The starting design was an antibody Fv modelled against dynein light chain Tctex-type 1, with its VH and VL domains resting together on a largely helical face of the target.

The target's sequence: MDENLNSIVSEETTFPVDDVSKIIKSAVEEVIERNTYQHSKVKQWSDKIVEQVLNHLKDLNKSFKYITTCVIMQKNGAGFHTASSCFWDPATDGSCTVRWENKSMYCIISVFGLAI

The starting Fv: VH: EVQLVESGGGLVQPGGSLRLSCAASGFTSSFLMMSWVRQAPGKGLEWVATIVLIGGRTYYLDSVKGRFTISRDSSKNTLYLQMNSLRAEDTAVYYCAPSDNFAPDYWGQGTLVTVSS VL: DIQMTQSPSSLSASVGDRVTITCKASQNVGFGLAWYQQKPGKAPKTLIYLADMLATGVPSRFSGSGSGTDFTLTISSLQPEDFATYFCLQYYRMPYTFGQGTKVEIK

Structure prediction before any mutation:
């Protein structure tokens, strides 16, 4: 029955998970899709991805503060796990995590949105 | 194969109206943005308008605000530019420039708009 | 609005020359800078996006560098097909703005 709560929240204050996911995927693909892992480049790649995500999030015309994190990890057989949690307003706030990979690396991007 | 076909240009008197169209085909991914960029004869490139497809927000060059309207018909994969109250300084080749990222990336061949008496 | 100033406005060069074109933004534009090539009567072609990322199908003799306010397009060894006009574009913030262009002519 949580659909009734979602239907009463204004569209300006609803975290748009699907739209955010599309923005993240496009930014990651633009920067690293054609690249092989290079330790000397990953700082700049992560900076570009975060910049592109944040710049395009503002075009959604939503009343949110955003936090974006980006992790680039070389594929080398090691295990990897991340977790996150927020103290927030569940009616309006949200998050989106995209787990992307190519042949040589993983890229994990999270966006947290806090309604204002 | 990606194809962009602009149409709707022509000769019009000052104060007149034109509607430009850009039909896109052969794309396998969704665009994030679609833009119009113009170039006056012998001059440089000038950004005119953008529609951000996620959310539908529109942006305009200040000199065209209130006169031009960018829109799209997603069922036809077509971008439009409605141009009203045309002025001589609007004379240019108008390029359709969709993008699957944030910068104009694909370019049509352009359609000429001439505004003169 | 963010103004983009290209230098030089034109240049003459020979095949094989190294060519450098600069673009200066009036404000910080981060990495949001693209370079375009345009030949007479043709639509622009994307060369570089995000300041230094080479677009698909663009020869490796083209390169970009910079961030913030100062950007450079370099052609390491000019080829006959590279005689064209080059434009920078900031796409960091609306309204997007182009530089005035740099015409590269055969000497």
């Amino acid at each position: 029955m949580d659909e009734n709560l979602n239907s009463i929240v204004s569209e300006e204050t609803t975290f748009p998970v699907d739209d955010v996911s599309k923005i993240i995927k496009s930014a990651v693909e633009e920067v690293i899709e054609r690249n092989t892992y290079q330790h000397s480049k990953v700082k700049q790649w992560s900076d570009k991805i975060v910049e592109q995500v944040l710049n395009h999030l503002k075009d959604l015309n939503k009343s949110f503060k955003y936090i974006t994190t980006c992790v680039i990890m070389q594929k080398n057989g090691a295990g990897f796990h991340t977790a996150s949690s927020c103290f927030w307003d569940p009616a309006t706030d949200g998050s989106c995590t995209v787990r992307w990979e190519n042949k040589s690396m993983y890229c994990i991007i999270s966006v947290f949105g806090l309604a204002i | 194969e990606v194809q962009l076909v602009e149409s709707g240009g022509g000769l019009v008197q000052p104060g007149g109206s034109l509607r430009l169209s850009c039909a896109a085909s052969g794309f396998t991914s969704s665009f994030l943005m679609m833009s119009w960029v113009r170039q006056a004869p012998g001059k440089g490139l000038e950004w005119v308008a953008t529609i951000v497809l996620i959310g539908g927000r529109t942006y305009y060059l200040d000199s065209v605000k209130g006169r031009f309207t960018i829109s799209r018909d997603s069922s036809k994969n077509t971008l439009y530019l409605q141009m009203n109250s045309l002025r001589a300084e609007d004379t240019a080749v108008y390029y359709c420039a969709p993008s699957d990222n944030f910068a104009p990336d694909y370019w049509g061949q352009g359609t000429l708009v001439t505004v003169s008496s | 609005d963010i103004q983009m100033t290209q230098s030089p406005s034109s240049l003459s060069a020979s095949v094989g020359d190294r060519v450098t074109i600069t673009c200066k933004a009036s404000q910080n534009v981060g990495f949001g800078l693209a370079w375009y090539q345009q030949k007479p009567g043709k639509a622009p072609k994307t060369l570089i996006y995000l300041a230094d990322m080479l677009a698909t199908g663009v020869p490796s003799r083209f390169s970009g560098s910079g961030s913030g306010t100062d950007f450079t397009l370099t052609i390491s060894s000019l080829q006959p097909e590279d005689f064209a006009t080059y434009f920078c574009l900031q796409y960091y913030r609306m309204p997007y703005t182009f530089g005035q262009g740099t015409k590269v002519e055969i000497k």

All structures and binding effects described here were computed, and none was measured. Residues are numbered sequentially along each chain, and binder residues carry the label VH or VL.

VH covered the target from Asp19 to Glu30 and from Gln52 to Asp59, with CDR-H3 reaching both stretches. VL lay alongside, over the target's Glu30, Val31 and Asp47 to Asn55, and VL Asp52 formed a salt bridge with its Lys48.

The first candidate changed VH Phe102 to Lys and was predicted to strengthen binding. In CDR-H3, the phenylalanine had rested against the target's Gln52 and His56. The lysine lay against its Glu30 instead, and the backbone of VH Asn101 gained a hydrogen bond to the target's Gln52. A flexible, positive side chain plausibly suited this acidic neighbourhood, although no salt bridge appeared. This became the best design so far.

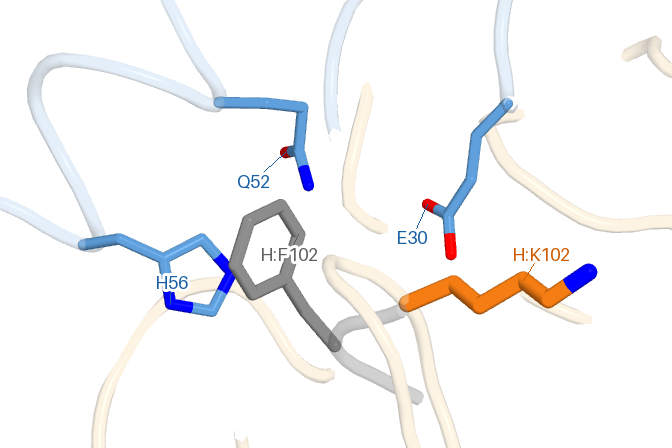
VH Phe102 to Lys, with the old side chain in gray, the new one in orange and the target's Glu30, Gln52 and His56 in blue. Dashes in these pictures mark polar contacts in a single prediction; the text follows the consensus of the predictions, so the two can differ.

The next candidate combined VH Ser29 to Gln, VH Phe31 to Gly and VL Phe31 to Val, and it was predicted to weaken binding greatly. No reliable bound arrangement emerged. Neither VH residue had touched the target consistently, whereas VL Phe31, in CDR-L1, had spread across the target's Gln44, Asp47, Lys48 and Glu51. Valine would cover much less of that surface, but the VH mutations could also have disturbed CDR-H1.

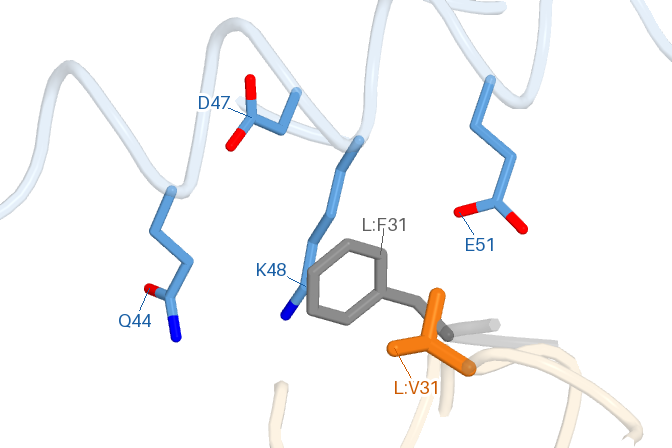
VL Phe31 to Val, beside the target's Gln44, Asp47, Lys48 and Glu51.

With VL Tyr49 to Phe, VL Leu50 to Thr and VL Tyr92 to Asn, the prediction was for much weaker binding. Again the Fv could not be placed with confidence. The framework residue VL Tyr49 had hydrogen-bonded to the backbone of the target's Glu30, which a phenylalanine side chain cannot do. VL Leu50 had leaned on the target's Lys48 and Gln52, and VL Tyr92 on its Glu51. Their smaller, polar replacements probably offered poorer packing, though the effects could not be separated.

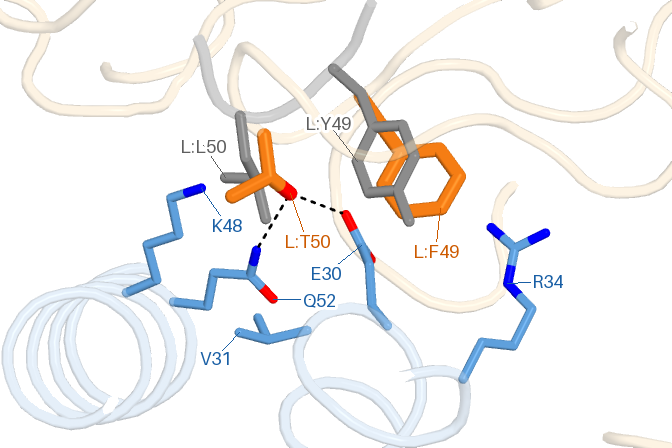
VL Leu50 to Thr and VL Tyr49 to Phe, with the target's Glu30, Val31, Arg34, Lys48 and Gln52.

Together, VH Gly55 to Ala, VH Asp100 to Asn and VL Tyr92 to Phe were predicted to strengthen binding. The alanine gave CDR-H2 a contact with the target's Leu60 that glycine had lacked. The asparagine, like the aspartate, only grazed the target's Glu30, but it removed a negative charge there. VL Phe92 kept the tyrosine's contacts with the target's Glu51 and Asn55. Elsewhere, VH Lys102 gained a salt bridge to the target's Glu33 and VH Arg57 reached its Asn61, while VH Asn101 lost some contact. Added packing and reduced repulsion may both have helped, and all three mutations were carried forward.

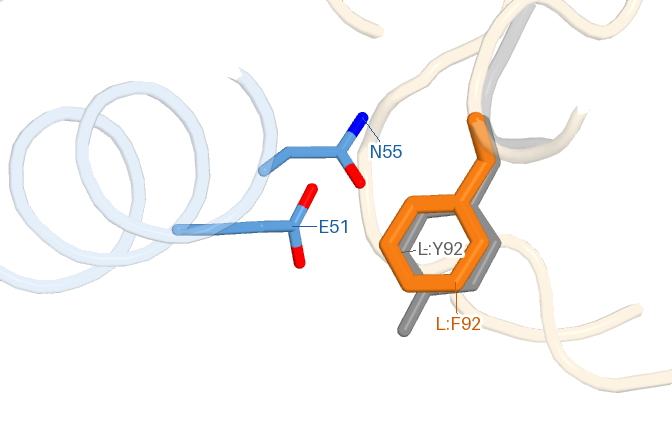
VL Tyr92 to Phe, next to the target's Glu51 and Asn55.

Adding VH Ala103 to Gly and VL Met94 to Arg was predicted to strengthen binding further. In CDR-L3, the methionine had made no lasting contact, whereas the arginine formed a salt bridge with the target's Asp59. VH Asn101 also gained a hydrogen bond to the backbone of the target's Ser26, although VH Lys102 lost its bridge to Glu33. The new charge pair was an appealing explanation, but the glycine, despite making no steady contact, may have let CDR-H3 settle differently. Both mutations joined the best design so far.

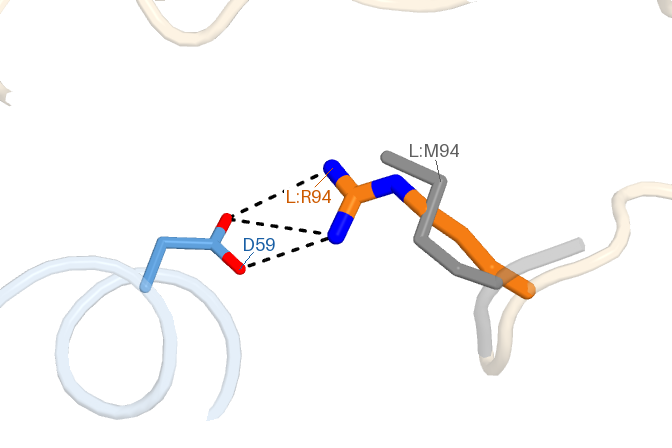
VL Met94 to Arg, with the target's Asp59.

A candidate carrying VH Tyr59 to Phe and VL Asp52 to Leu was predicted to weaken binding sharply. Without its hydroxyl, the VH ring lost the hydrogen bond to the target's Asp59 and hardly touched that residue. In CDR-L2, the leucine lay against the target's Gln44 and could not replace the salt bridge to Lys48, which also lost its hydrogen bond to the VL Leu50 backbone. Both target charges had lost polar partners, and greasy substitutes apparently did not compensate.

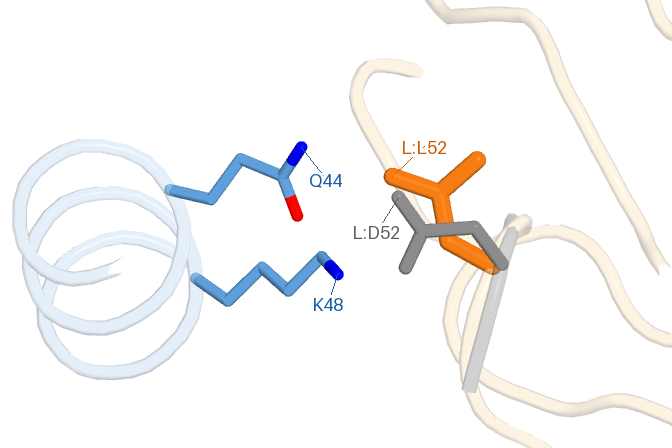
VL Asp52 to Leu, near the target's Gln44 and Lys48.

VH Lys102 to Arg, tried alone, left predicted binding essentially unchanged. The arginine only brushed the target's Glu30, where the lysine had packed, and VH Ile54 lost contact with the target's Asp19. This suggested that a positive charge mattered more here than a precise fit. The lysine stayed.

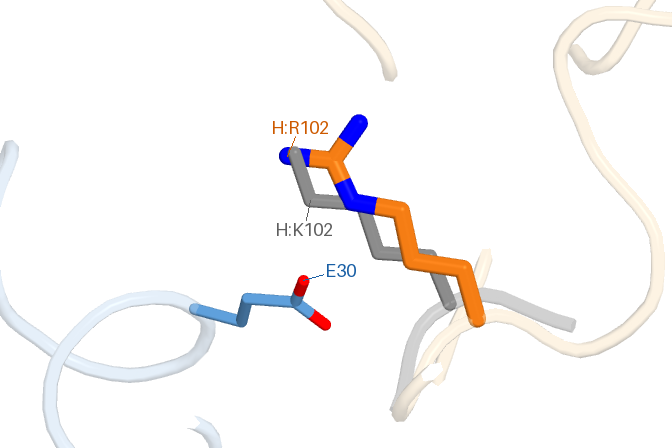
VH Lys102 to Arg, beside the target's Glu30.

Pairing VH Ile54 to Lys with VL Thr56 to Glu was predicted to weaken binding severely. There was no trustworthy model of the complex. The isoleucine had nestled among the target's Asp19, Lys22, Ile23 and Leu60, and the threonine had hydrogen-bonded to its Arg34. Each new charge had an opposite charge nearby, but the lysine would also have faced hydrophobic side chains and the target's own Lys22. That mismatch was a likely cause, though it was not tested alone.

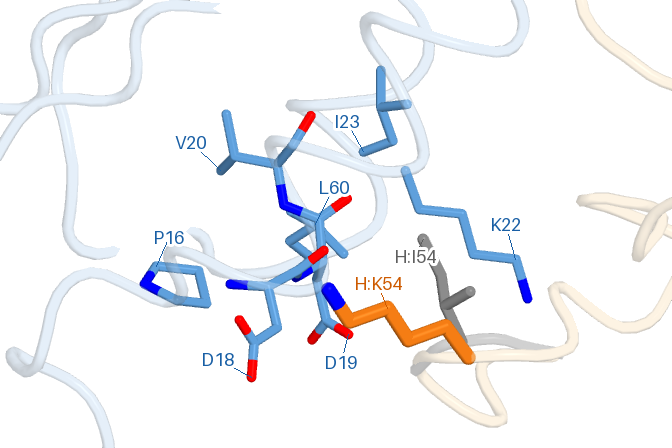
VH Ile54 to Lys, laid onto the earlier design's pose, among target residues including Asp19, Lys22, Ile23 and Leu60.

Another candidate restored three starting residues through VH Asn100 to Asp, VH Lys102 to Phe and VL Arg94 to Met, and predicted binding weakened greatly. The aspartate made a backbone hydrogen bond to the target's Gln52, but the phenylalanine and methionine found no steady partners. The contact with the target's Glu30 at VH 102 and the salt bridge to its Asp59 disappeared, as did the hydrogen bonds from VH Asn101 to its Ser26. Every mutation made the binder more negative, which probably suited this acidic patch poorly.

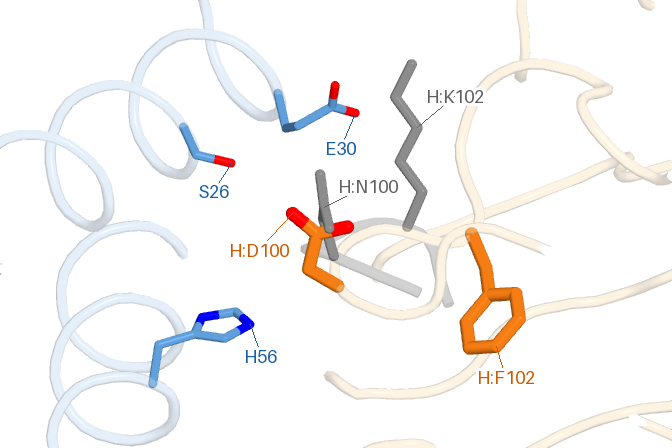
VH Asn100 to Asp and VH Lys102 to Phe, with the target's Ser26, Glu30 and His56.

On its own, VH Asn101 to Gly was predicted to weaken binding. The asparagine had been a hub in CDR-H3, hydrogen-bonding to the target's Ser26, Glu30 and His56 and packing against Ala27 and Gln52. Glycine offered only a backbone hydrogen bond to Gln52. New contacts from VH Asn100 and VL Tyr49 apparently could not make up for the missing amide.

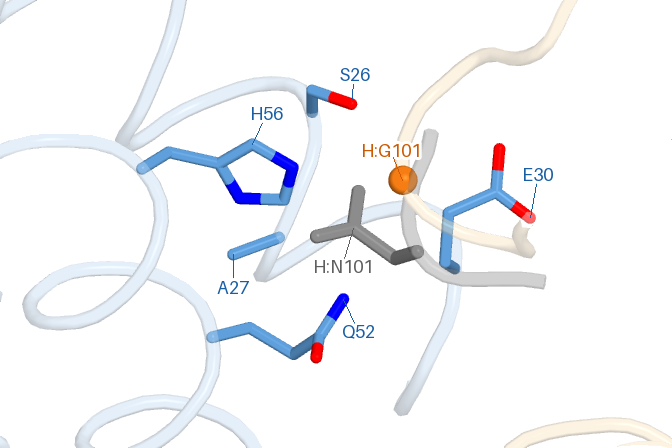
VH Asn101 to Gly, amid the target's Ser26, Ala27, Glu30, Gln52 and His56.

Changing VL Phe92 to Tyr made no appreciable difference to predicted binding. Either ring packed against the target's Glu51, although the tyrosine version lacked the backbone hydrogen bond to its Asn55. The hydroxyl thus seemed unimportant, and the earlier gain had probably come from the accompanying VH mutations. Phenylalanine was retained.

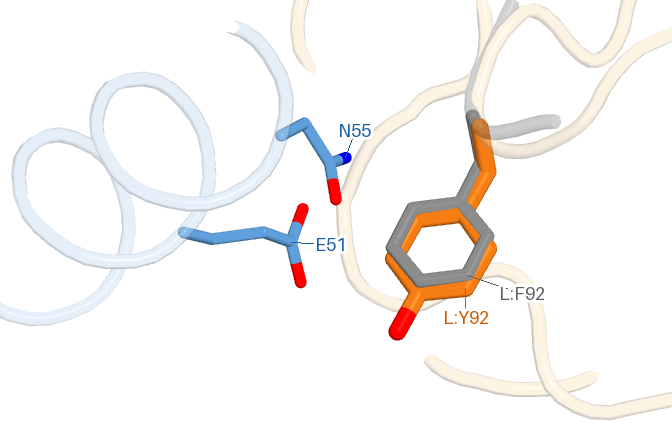
VL Phe92 to Tyr, next to the target's Glu51 and Asn55.

Weaker binding was predicted for VH Asn101 to Thr. Threonine still touched the target's Ala27, Glu30 and Gln52, but it reproduced none of the asparagine's hydrogen bonds. Being small and polar was seemingly insufficient without the reach and geometry of the amide.

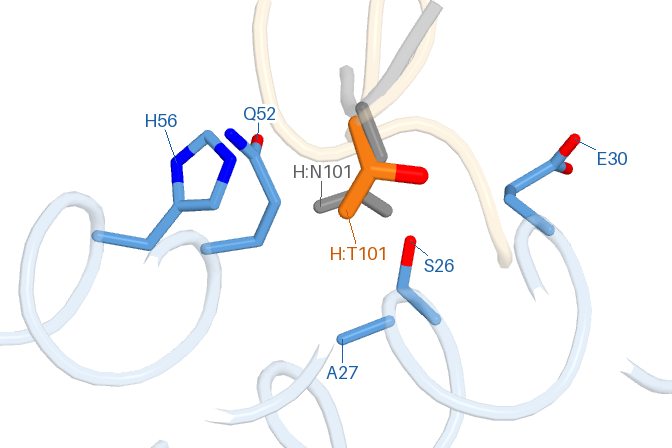
VH Asn101 to Thr, with the target's Ser26, Ala27, Glu30, Gln52 and His56.

The combination of VH Leu32 to Pro, VH Asn100 to Asp and VH Asn101 to His was predicted to weaken binding substantially. In CDR-H1, the leucine had covered the target's Lys22, Ile23, Ser26 and His56, while proline only skimmed His56. The aspartate put a negative charge close to the target's Glu30. The histidine packed broadly, but its hydrogen bonds went to the target's Gln52 and Ala27 backbone instead of the asparagine's partners. Lost packing, repulsion and rearranged bonding could each have contributed.

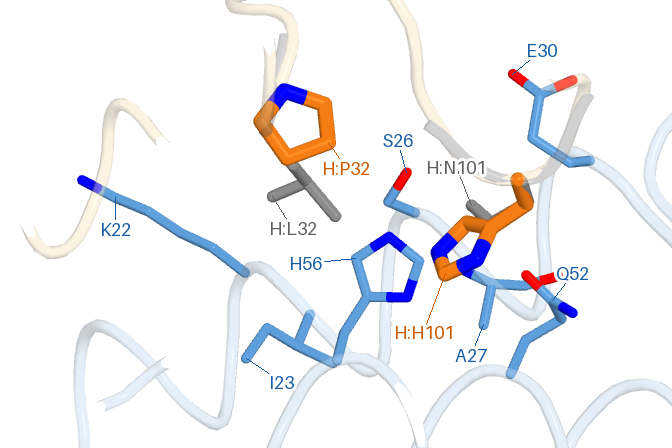
VH Asn101 to His and VH Leu32 to Pro, among target residues including Lys22, Ile23, Ser26, Glu30 and His56.

VH Asn101 to Gln together with VL Met53 to Leu was predicted to weaken binding. The leucine preserved the methionine's contact with the target's Val31. The glutamine kept hydrogen bonds to the target's Ser26 side chain and His56, but lost those to Glu30 and the Ser26 backbone. Although VH Lys102 gained a salt bridge to Glu30, the longer amide probably fitted less well, and a cost from the leucine could not be excluded.

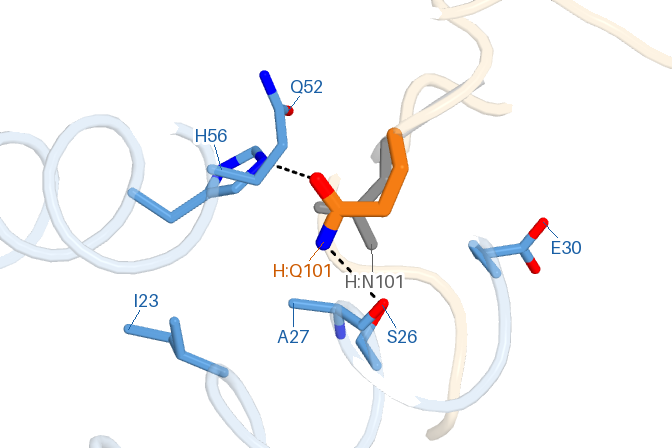
VH Asn101 to Gln, among target residues including Ser26, Glu30, Gln52 and His56.

For VH Tyr59 to Ala, VL Phe31 to Tyr and VL Leu50 to Tyr, binding was predicted to weaken markedly. The alanine gave up both the packing and the hydrogen bond with the target's Asp59. VL Tyr31 no longer packed against the target's Asp47 and Glu51, whereas VL Tyr50 added contact with its Val31 and a hydrogen bond to Gln52. Those gains apparently did not offset the losses.

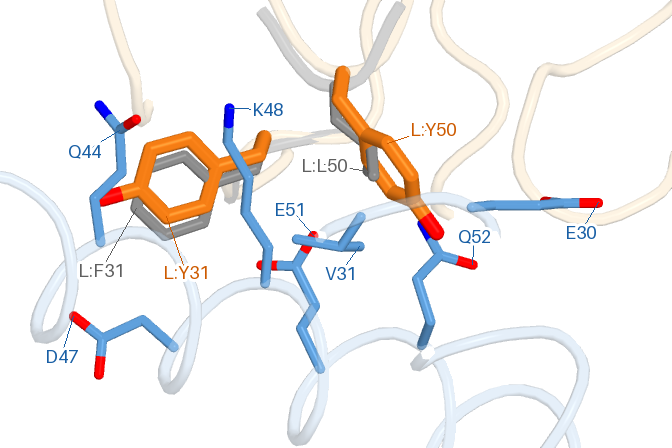
VL Phe31 to Tyr and VL Leu50 to Tyr, with target residues including Val31, Asp47, Lys48, Glu51 and Gln52.

The best design overall was therefore the fifth candidate, which differed from the start by VH Gly55 to Ala, VH Asp100 to Asn, VH Phe102 to Lys, VH Ala103 to Gly, VL Tyr92 to Phe and VL Met94 to Arg. Its interface was modelled with confidence, and it was predicted to bind far more strongly than the starting Fv.

Its sequence: VH: EVQLVESGGGLVQPGGSLRLSCAASGFTSSFLMMSWVRQAPGKGLEWVATIVLIAGRTYYLDSVKGRFTISRDSSKNTLYLQMNSLRAEDTAVYYCAPSNNKGPDYWGQGTLVTVSS VL: DIQMTQSPSSLSASVGDRVTITCKASQNVGFGLAWYQQKPGKAPKTLIYLADMLATGVPSRFSGSGSGTDFTLTISSLQPEDFATYFCLQYFRRPYTFGQGTKVEIK

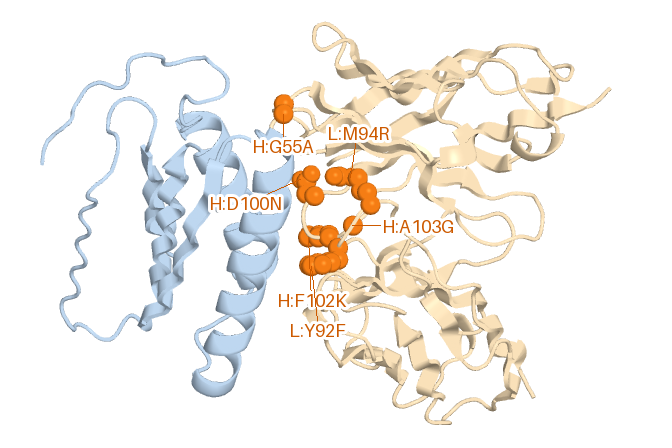
The whole final complex, with the target in pale blue, the binder in pale orange and the side chains that differ from the start as orange spheres.

The predictions favored a binder that met this target's charges while preserving close packing. The clearest preferences were in CDR-H3: asparagine at VH 101, bonding to the target's Ser26, Glu30 and His56, and lysine or arginine at VH 102 near Glu30. Evidence from combined mutations favored a neutral VH 100, VL Arg94 and VH Tyr59 at the target's Asp59, and VL Asp52 opposite its Lys48. It also favored hydrophobic side chains at VH 32 and 54 around the target's Ile23, alanine at VH 55 against Leu60, and VL Phe31 and Leu50 over the helix bearing Lys48. Either phenylalanine or tyrosine served at VL 92. The changes to avoid were those that added negative charge near the target's Glu30, stripped its charged residues of polar partners, or shrank or charged the binder's main packing residues.